User: How can a nanobody grip a site where positive and negative side chains crowd around leucines and a short loop? The target is a helix-turn-helix domain-containing protein from Sphingobacterium.

Target: MSEKDIFLKNIGASIRKLRLDKGLTQLELAHKVGKDQQSIQRLEAGNINATLYYLSEIATGLDMSFEDFMKELKSG

Starting nanobody: EVQLQASGGGLVQAGGSLRLSCAASRSISSLLLMGWYRQAPGKQRELVASIRRDGGTYYPDSVKGRFAISRDNAENTVYLQMNSLKPEDTAVYYCNTKENDTSSFWGQGTQVTVSS

Backbone model:
Amino acid sequence: MSEKDIFLKNIGASIRKLRLDKGLTQLELAHKVGKDQQSIQRLEAGNINATLYYLSEIATGLDMSFEDFMKELKSG
Amino acid sequence: EVQLQASGGGLVQAGGSLRLSCAASRSISSLLLMGWYRQAPGKQRELVASIRRDGGTYYPDSVKGRFAISRDNAENTVYLQMNSLKPEDTAVYYCNTKENDTSSFWGQGTQVTVSS
């Protein structure tokens, strides 16, 4: 597994934890950010290299400032 | 489909305790997430505790240290222990499950009233 793969999986797992802490299904978060559930699933599985803007949309959907959201992500 | 039955609400004086129960119609060990929410009149429903399938818990700051969520997989029941209750905790309390990443089910509410 590459360093990139490990990084993306760890970031995805952090997002999944934050979403579950907020009591949201993937579908509910997807609707809040204008995406489909499959997009959230790929993000959380580490199967996409999300843009900074996509991460900012996720932060908004979790009712978090971008700064607080980024502080909670664990890359490794 | 998951049916949830919440119980254990009532009247209690400030500083008191209550324990809510949420019985599920199927095994809770297969459910992604169980949670307790509350809604006071004129306010939006808010999460007060959750427990993930792996046993991890979450509490917002307003109740952290006072409320504790737990589960009994053998009884298919999730509990909310509420201690040091305050008048602002007065609300209808609901239990919820996220069965999986797409499905969410709610129980009927139970009234908690905290008098000063």
């Amino acid at each position: 597994m590459s360093e990139k793969d490990i990084f993306l999986k760890n970031i995805g797992a952090s997002i999944r934890k934050l979403r579950l802490d907020k009591g949201l299904t993937q579908l509910e978060l997807a609707h809040k950010v204008g995406k489909d559930q499959q997009s959230i699933q790929r993000l959380e599985a580490g199967n996409i290299n999300a843009t900074l803007y996509y991460l900012s949309e996720i932060a908004t959907g979790l009712d978090m400032s971008f700064e607080d959201f980024m502080k909670e992500l664990k890359s490794g | 489909e998951v049916q949830l039955q919440a119980s254990g609400g009532g009247l209690v004086q400030a500083g008191g305790s209550l324990r809510l129960s949420c019985a599920a119609s199927r095994s809770i060990s297969s459910l992604l997430l169980m949670g307790w929410y509350r809604q006071a009149p004129g306010k939006q429903r808010e999460l007060v505790a959750s427990i993930r399938r792996d046993g991890g818990t979450y509490y917002p700051d307003s109740v952290k240290g006072r409320f504790a969520i737990s589960r009994d997989n053998a009884e298919n029941t999730v509990y909310l222990q509420m201690n040091s209750l305050k008048p602002e905790d007065t609300a209808v309390y609901y239990c919820n499950t996220k069965e999986n990443d797409t499905s969410s089910f709610w129980g009927q509410g139970t009234q908690v009233t905290v008098s000063s």

Advisor: In principle, it must cover nonpolar surface while finding partners for any polar groups it buries. All structures and outcomes here come from computer models of the interface, not from measurement. Numbering runs sequentially along each chain, without an antibody scheme.

User: What does S50N+Y58F do in the binder's CDR2?

Advisor: The starting design has no reliable pose, so the contacts of S50 and Y58 are unknown. Predicted affinity rises sharply, and this design becomes the reference, the one that mutations are made on and compared with. N50 hydrogen-bonds to the backbone of target L20 and D21, while F58 rests against D21. Together they may anchor CDR2, though neither can be credited alone.

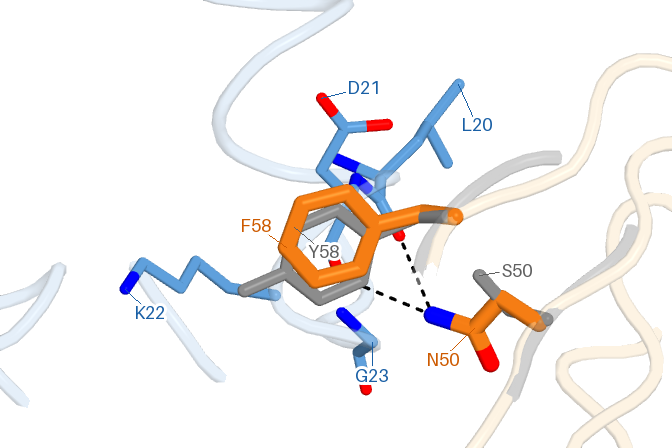
S50N+Y58F beside target L20, D21, K22 and G23, with old side chains gray, new ones orange and target residues blue. Throughout, dashed lines are the polar contacts of just the one model drawn; a bond that most other predictions lack is treated as absent in the text.

User: And R52H?

Advisor: R52 lies against target L20 and forms a salt bridge with D21. The mutation is predicted to be deleterious. The nanobody adopts a different pose, with H52 touching target H31 and G34 and hydrogen-bonding to the K35 backbone. The salt bridge may help hold this reference in place.

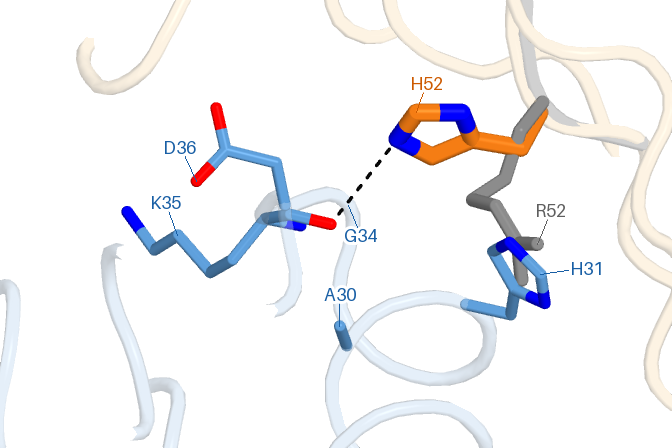
R52H near target H31, G34 and K35, with the old binder overlaid on the new pose.

User: What about D101N in CDR3?

Advisor: D101 forms salt bridges with target R16 and R19, touches Q26, and makes backbone-to-backbone hydrogen bonds with Q26 and L27. Predicted affinity falls steeply, and no dependable pose remains. Asparagine has nearly the shape of aspartate, so the missing charge is the likely cause.

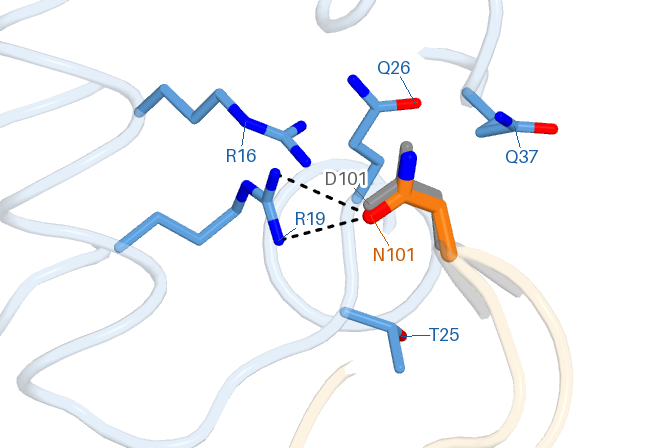
D101N with target R16, R19 and Q26.

User: How does K98I fare?

Advisor: K98, in CDR3, touches target G23 and T25, hydrogen-bonds to the G23 backbone and pairs with E28. This design is disfavored by the calculation. I98 meets target L20, G23 and L24, but binder L33 and Y37 lose target G23, binder L47 loses target K22, and binder D101 nears the like charge of target E44. Isoleucine's branch close to the backbone may unsettle the fit around the loop.

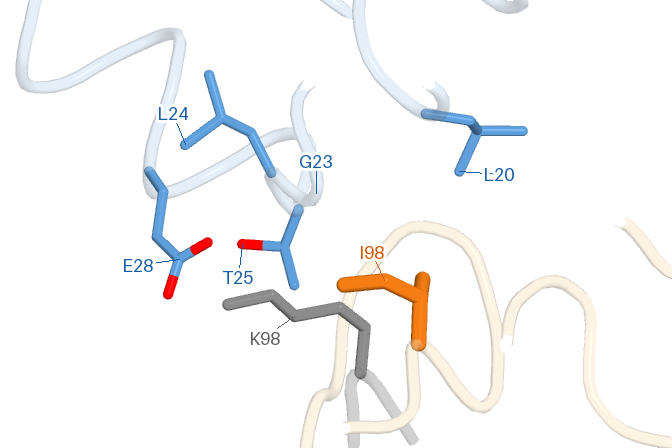
K98I among target L20, G23, L24, T25 and E28.

User: What happens with L33F+S103N?

Advisor: L33, in CDR1, contacts target L20 and G23, while S103, in CDR3, grazes target T25. Predicted affinity is lower. Both replacements keep those partners, and binder T102 trades packing for a hydrogen bond with target Q37. The contacts do not explain the decline.

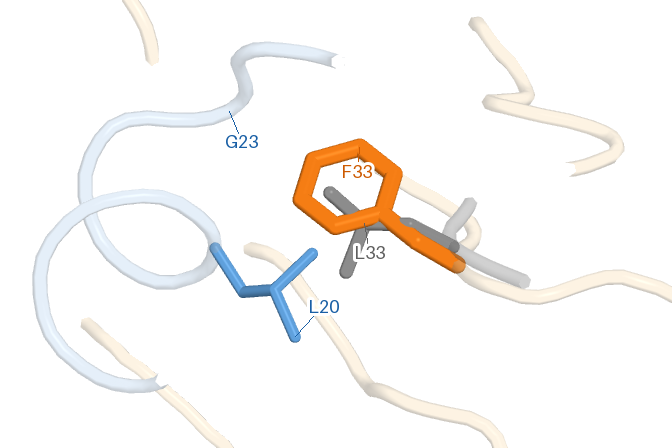
L33F beside target L20 and G23.

User: And D101P?

Advisor: D101 pairs with the two target arginines and bonds to the backbone of Q26 and L27. The proline design is expected to be a much weaker binder and cannot be placed reliably. Proline lacks both the charge and a backbone NH, and either loss could matter.

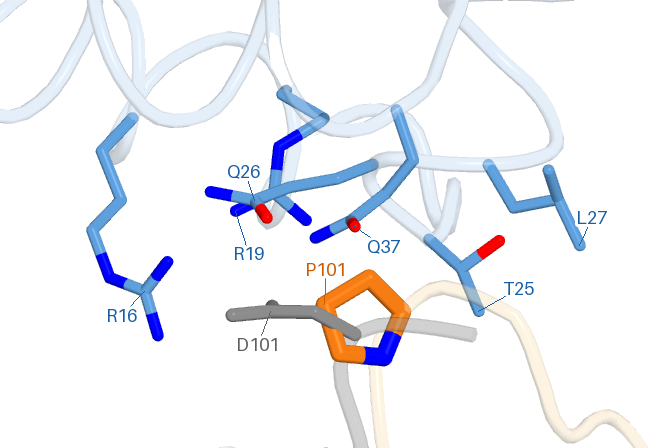
D101P overlaid on the reference pose, near target R16, R19, Q26 and L27.

User: What does K98L do?

Advisor: K98 contacts target G23 and T25 and has the salt bridge to E28. Predicted affinity rises, making this the new reference. L98 still covers G23 and T25. Binder R52 gains packing with target K17, and binder D101 with target R19, although D101 nears target E44 and binder L33 loses target G23. The salt bridge appears dispensable, and the contrast with isoleucine suggests that shape matters beyond hydrophobicity.

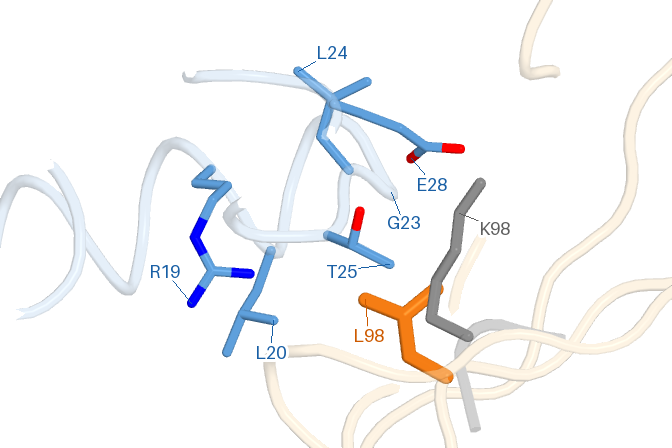
K98L with target G23, T25 and E28.

User: How about D101K+S104G?

Advisor: D101 engages target R16, R19 and Q26, while S104, also in CDR3, brushes target T25 and E28. The calculation strongly disfavors the pair and yields no trustworthy pose. Lysine probably repels the arginines, but the glycine may contribute too.

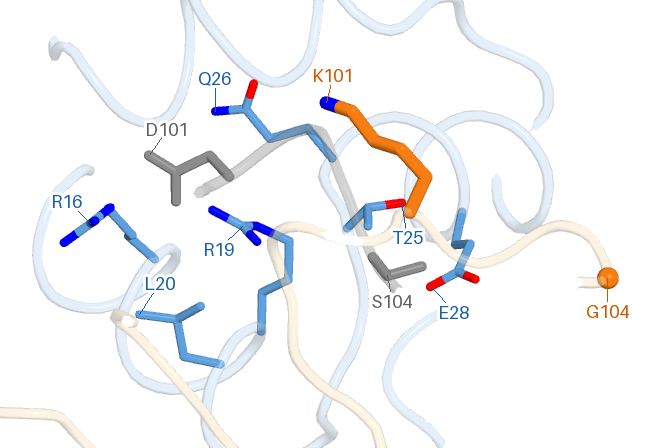
D101K+S104G overlaid on the reference pose, near target R16, R19, T25 and E28.

User: And D101Y?

Advisor: Again the mutation replaces the aspartate bridging target R16 and R19. Predicted affinity is far lower, with the binding geometry unresolved. A bulky, neutral ring seems unable to stand in for the carboxylate.

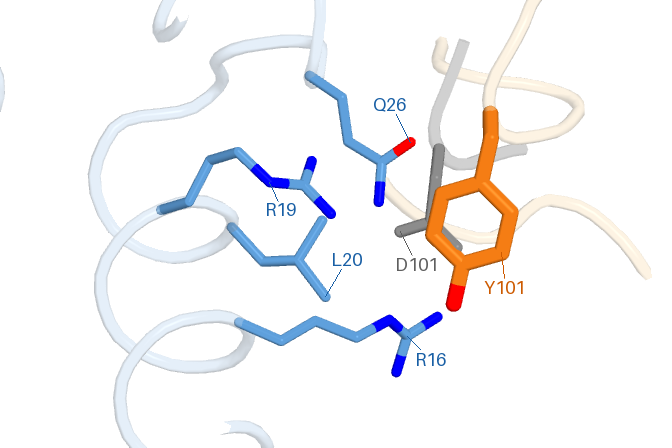
D101Y overlaid on the reference pose, beside target R16, R19, L20 and Q26.

User: What comes of R52H+S103Q?

Advisor: R52 touches target K17 and L20 and pairs with D21, but its positive charge sits close to that of K17. S103 skims target T25. The combination is predicted to be beneficial and becomes the reference. H52 keeps L20 and hydrogen-bonds to D21, while Q103 still only skims T25. Relief of repulsion from K17 may help. Yet R52H alone is disfavored in the earlier reference, so the gain may depend on binder L98, Q103 or both.

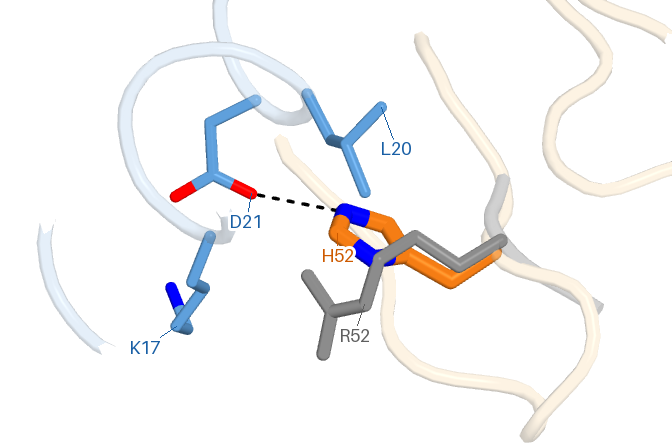
R52H beside target K17, L20 and D21.

User: What about L32D in CDR1?

Advisor: L32 leans on target L20. Predicted affinity falls a long way, even though D32 forms a salt bridge with target R16. Binder L98 also shifts from target G23 to L20. The new ion pair probably cannot repay the cost of replacing a nonpolar contact with a charge.

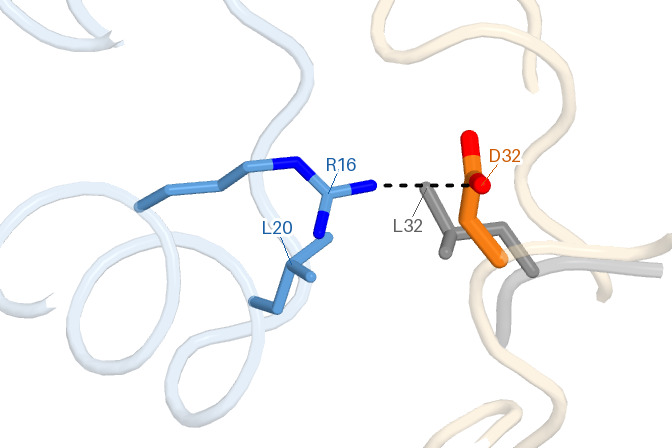
L32D with target R16 and L20.

User: How does S104Y fare?

Advisor: S104 makes only glancing contact with target T25 and E28. Tyrosine is predicted to be highly deleterious, leaving no credible pose. There may be too little room for a ring here.

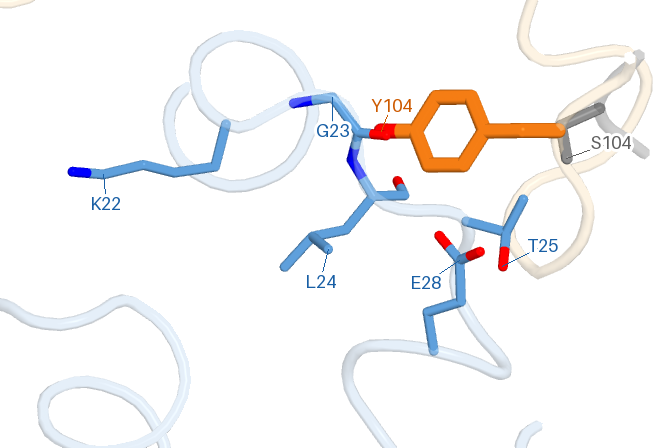
S104Y overlaid on the reference pose, near target T25 and E28.

User: And L32F+L98V?

Advisor: L32 covers target L20, and L98 covers target G23 and T25. A far weaker binder is expected, and its placement is uncertain. Phenylalanine may crowd L20, or valine, branched like isoleucine, may fit the loop poorly. The two effects cannot be separated.

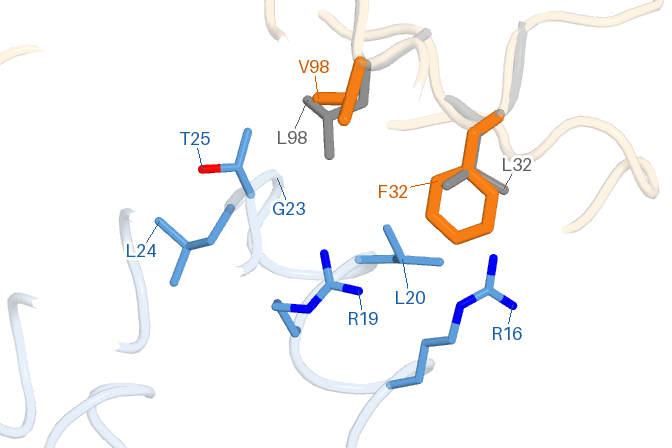
L32F+L98V overlaid on the reference pose, with target L20, G23 and T25.

User: What does H52R+D101Y do?

Advisor: H52 contacts target L20 and D21, while D101 holds target R16, R19 and Q26. Predicted affinity falls sharply, with no reliable pose. Since D101Y alone has a similar effect in an earlier reference, losing the aspartate is probably explanation enough.

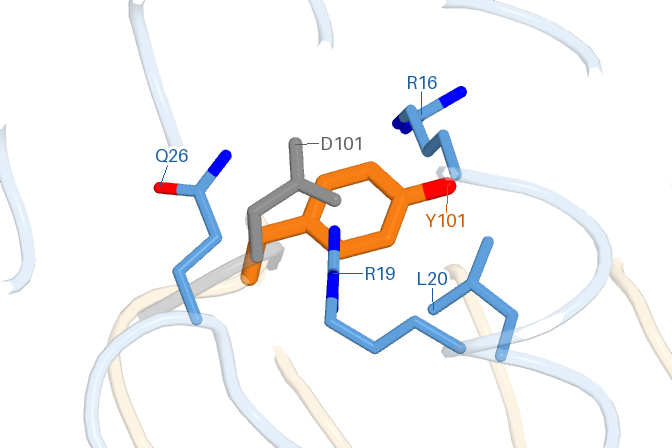
D101Y overlaid on the reference pose, among target R16, R19, L20 and Q26.

User: What happens with N50S+F58Y?

Advisor: N50 bonds to the backbone of target L20 and D21, and F58 lies against D21. Restoring the starting residues is heavily disfavored by the calculation. Y58 keeps its contact, but S50 scarcely reaches L20 and D21, and binder H52 loses both. This suggests that asparagine's reach helps seat CDR2, although the two mutations are never tested apart.

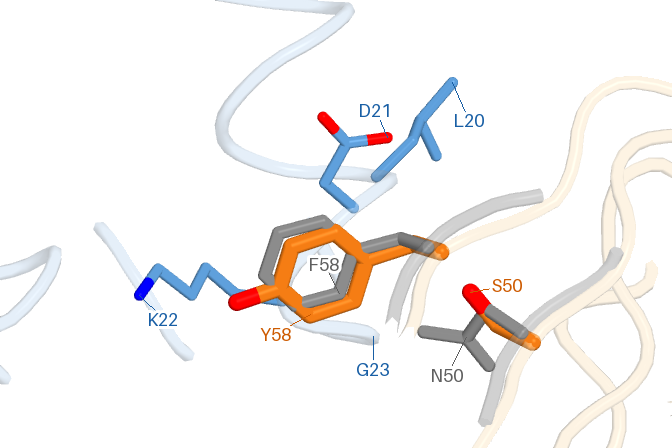
N50S+F58Y beside target L20, D21, K22 and G23.

User: And H52Q?

Advisor: H52 rests on target L20 and hydrogen-bonds to D21. With glutamine, predicted affinity is lower. Q52 retains L20 but lacks the hydrogen bond, perhaps because its flexible side chain positions a donor less well.

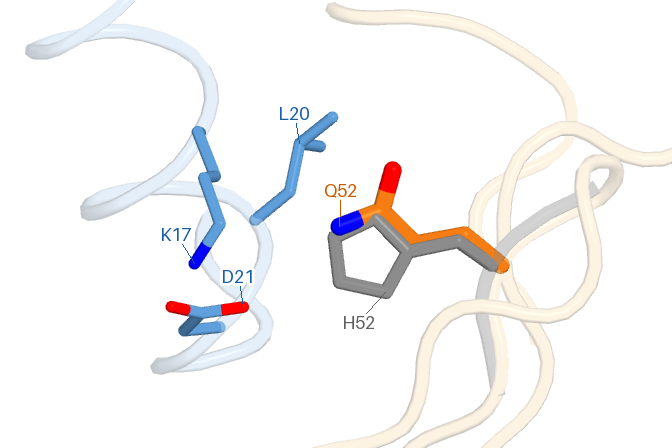
H52Q with target K17, L20 and D21.

User: How about D101G+T102I?

Advisor: D101 bridges target R16 and R19, and its neighbor T102 touches target Q37. The pair is predicted to be severely deleterious, and no clear pose emerges. Loss of the carboxylate is the likeliest reason, while the effect of T102I alone is unknown.

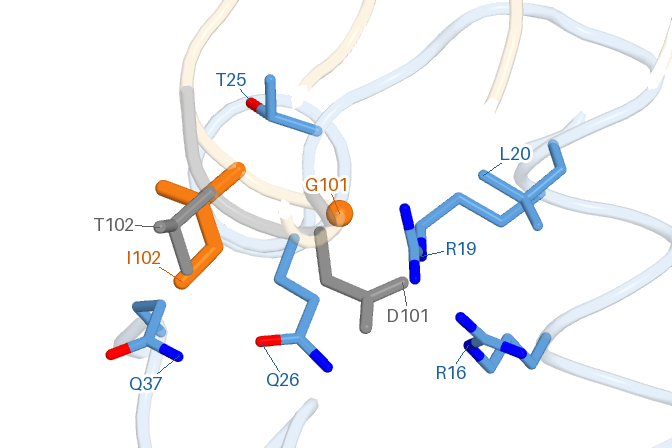
D101G+T102I overlaid on the reference pose, near target R16, R19, Q26 and Q37.

User: Which design is best overall?

Advisor: The reference carrying S50N+R52H+Y58F+K98L+S103Q. Its interface is modelled with confidence, and its predicted affinity is far higher than that of the start.

Final nanobody: EVQLQASGGGLVQAGGSLRLSCAASRSISSLLLMGWYRQAPGKQRELVANIHRDGGTFYPDSVKGRFAISRDNAENTVYLQMNSLKPEDTAVYYCNTLENDTQSFWGQGTQVTVSS

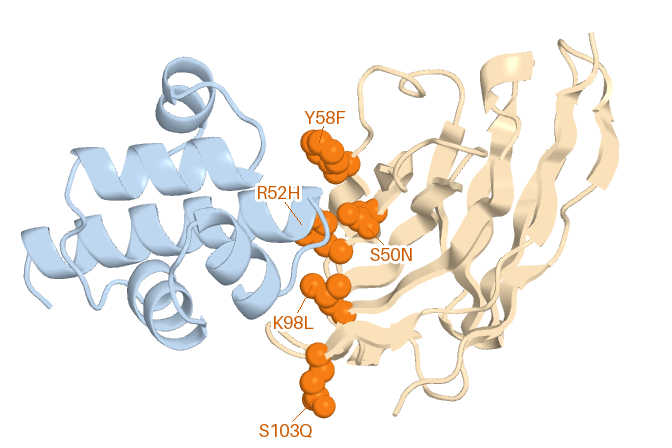
The whole final complex, with the target pale blue, the binder pale orange and side chains that differ from the start as orange spheres.

User: So what does this target want from a binder?

Advisor: Most consistently, the predictions favor aspartate at binder position 101, facing target R16 and R19 despite the nearby E44. In CDR2 they favor N50 together with F58, supplying backbone hydrogen bonds and aromatic packing around target L20 and D21. Position 52 is best served by a side chain that bonds to target D21, with histidine preferred in the design that also has L98 and Q103.

They also favor leucines at binder positions 32 and 33 against target L20, and at 98 against target G23 and T25. The framework completes the modelled grip, with Y37 bonding to the target G23 backbone and L47 touching target K22.

The predictions disfavor every tested replacement of binder D101, a negative charge at 32, isoleucine at 98, glutamine at 52 and a bulky tyrosine at 104. Around target L20 and the adjoining loop, they prefer a well-fitting leucine at binder position 32 or 98 to an extra salt bridge.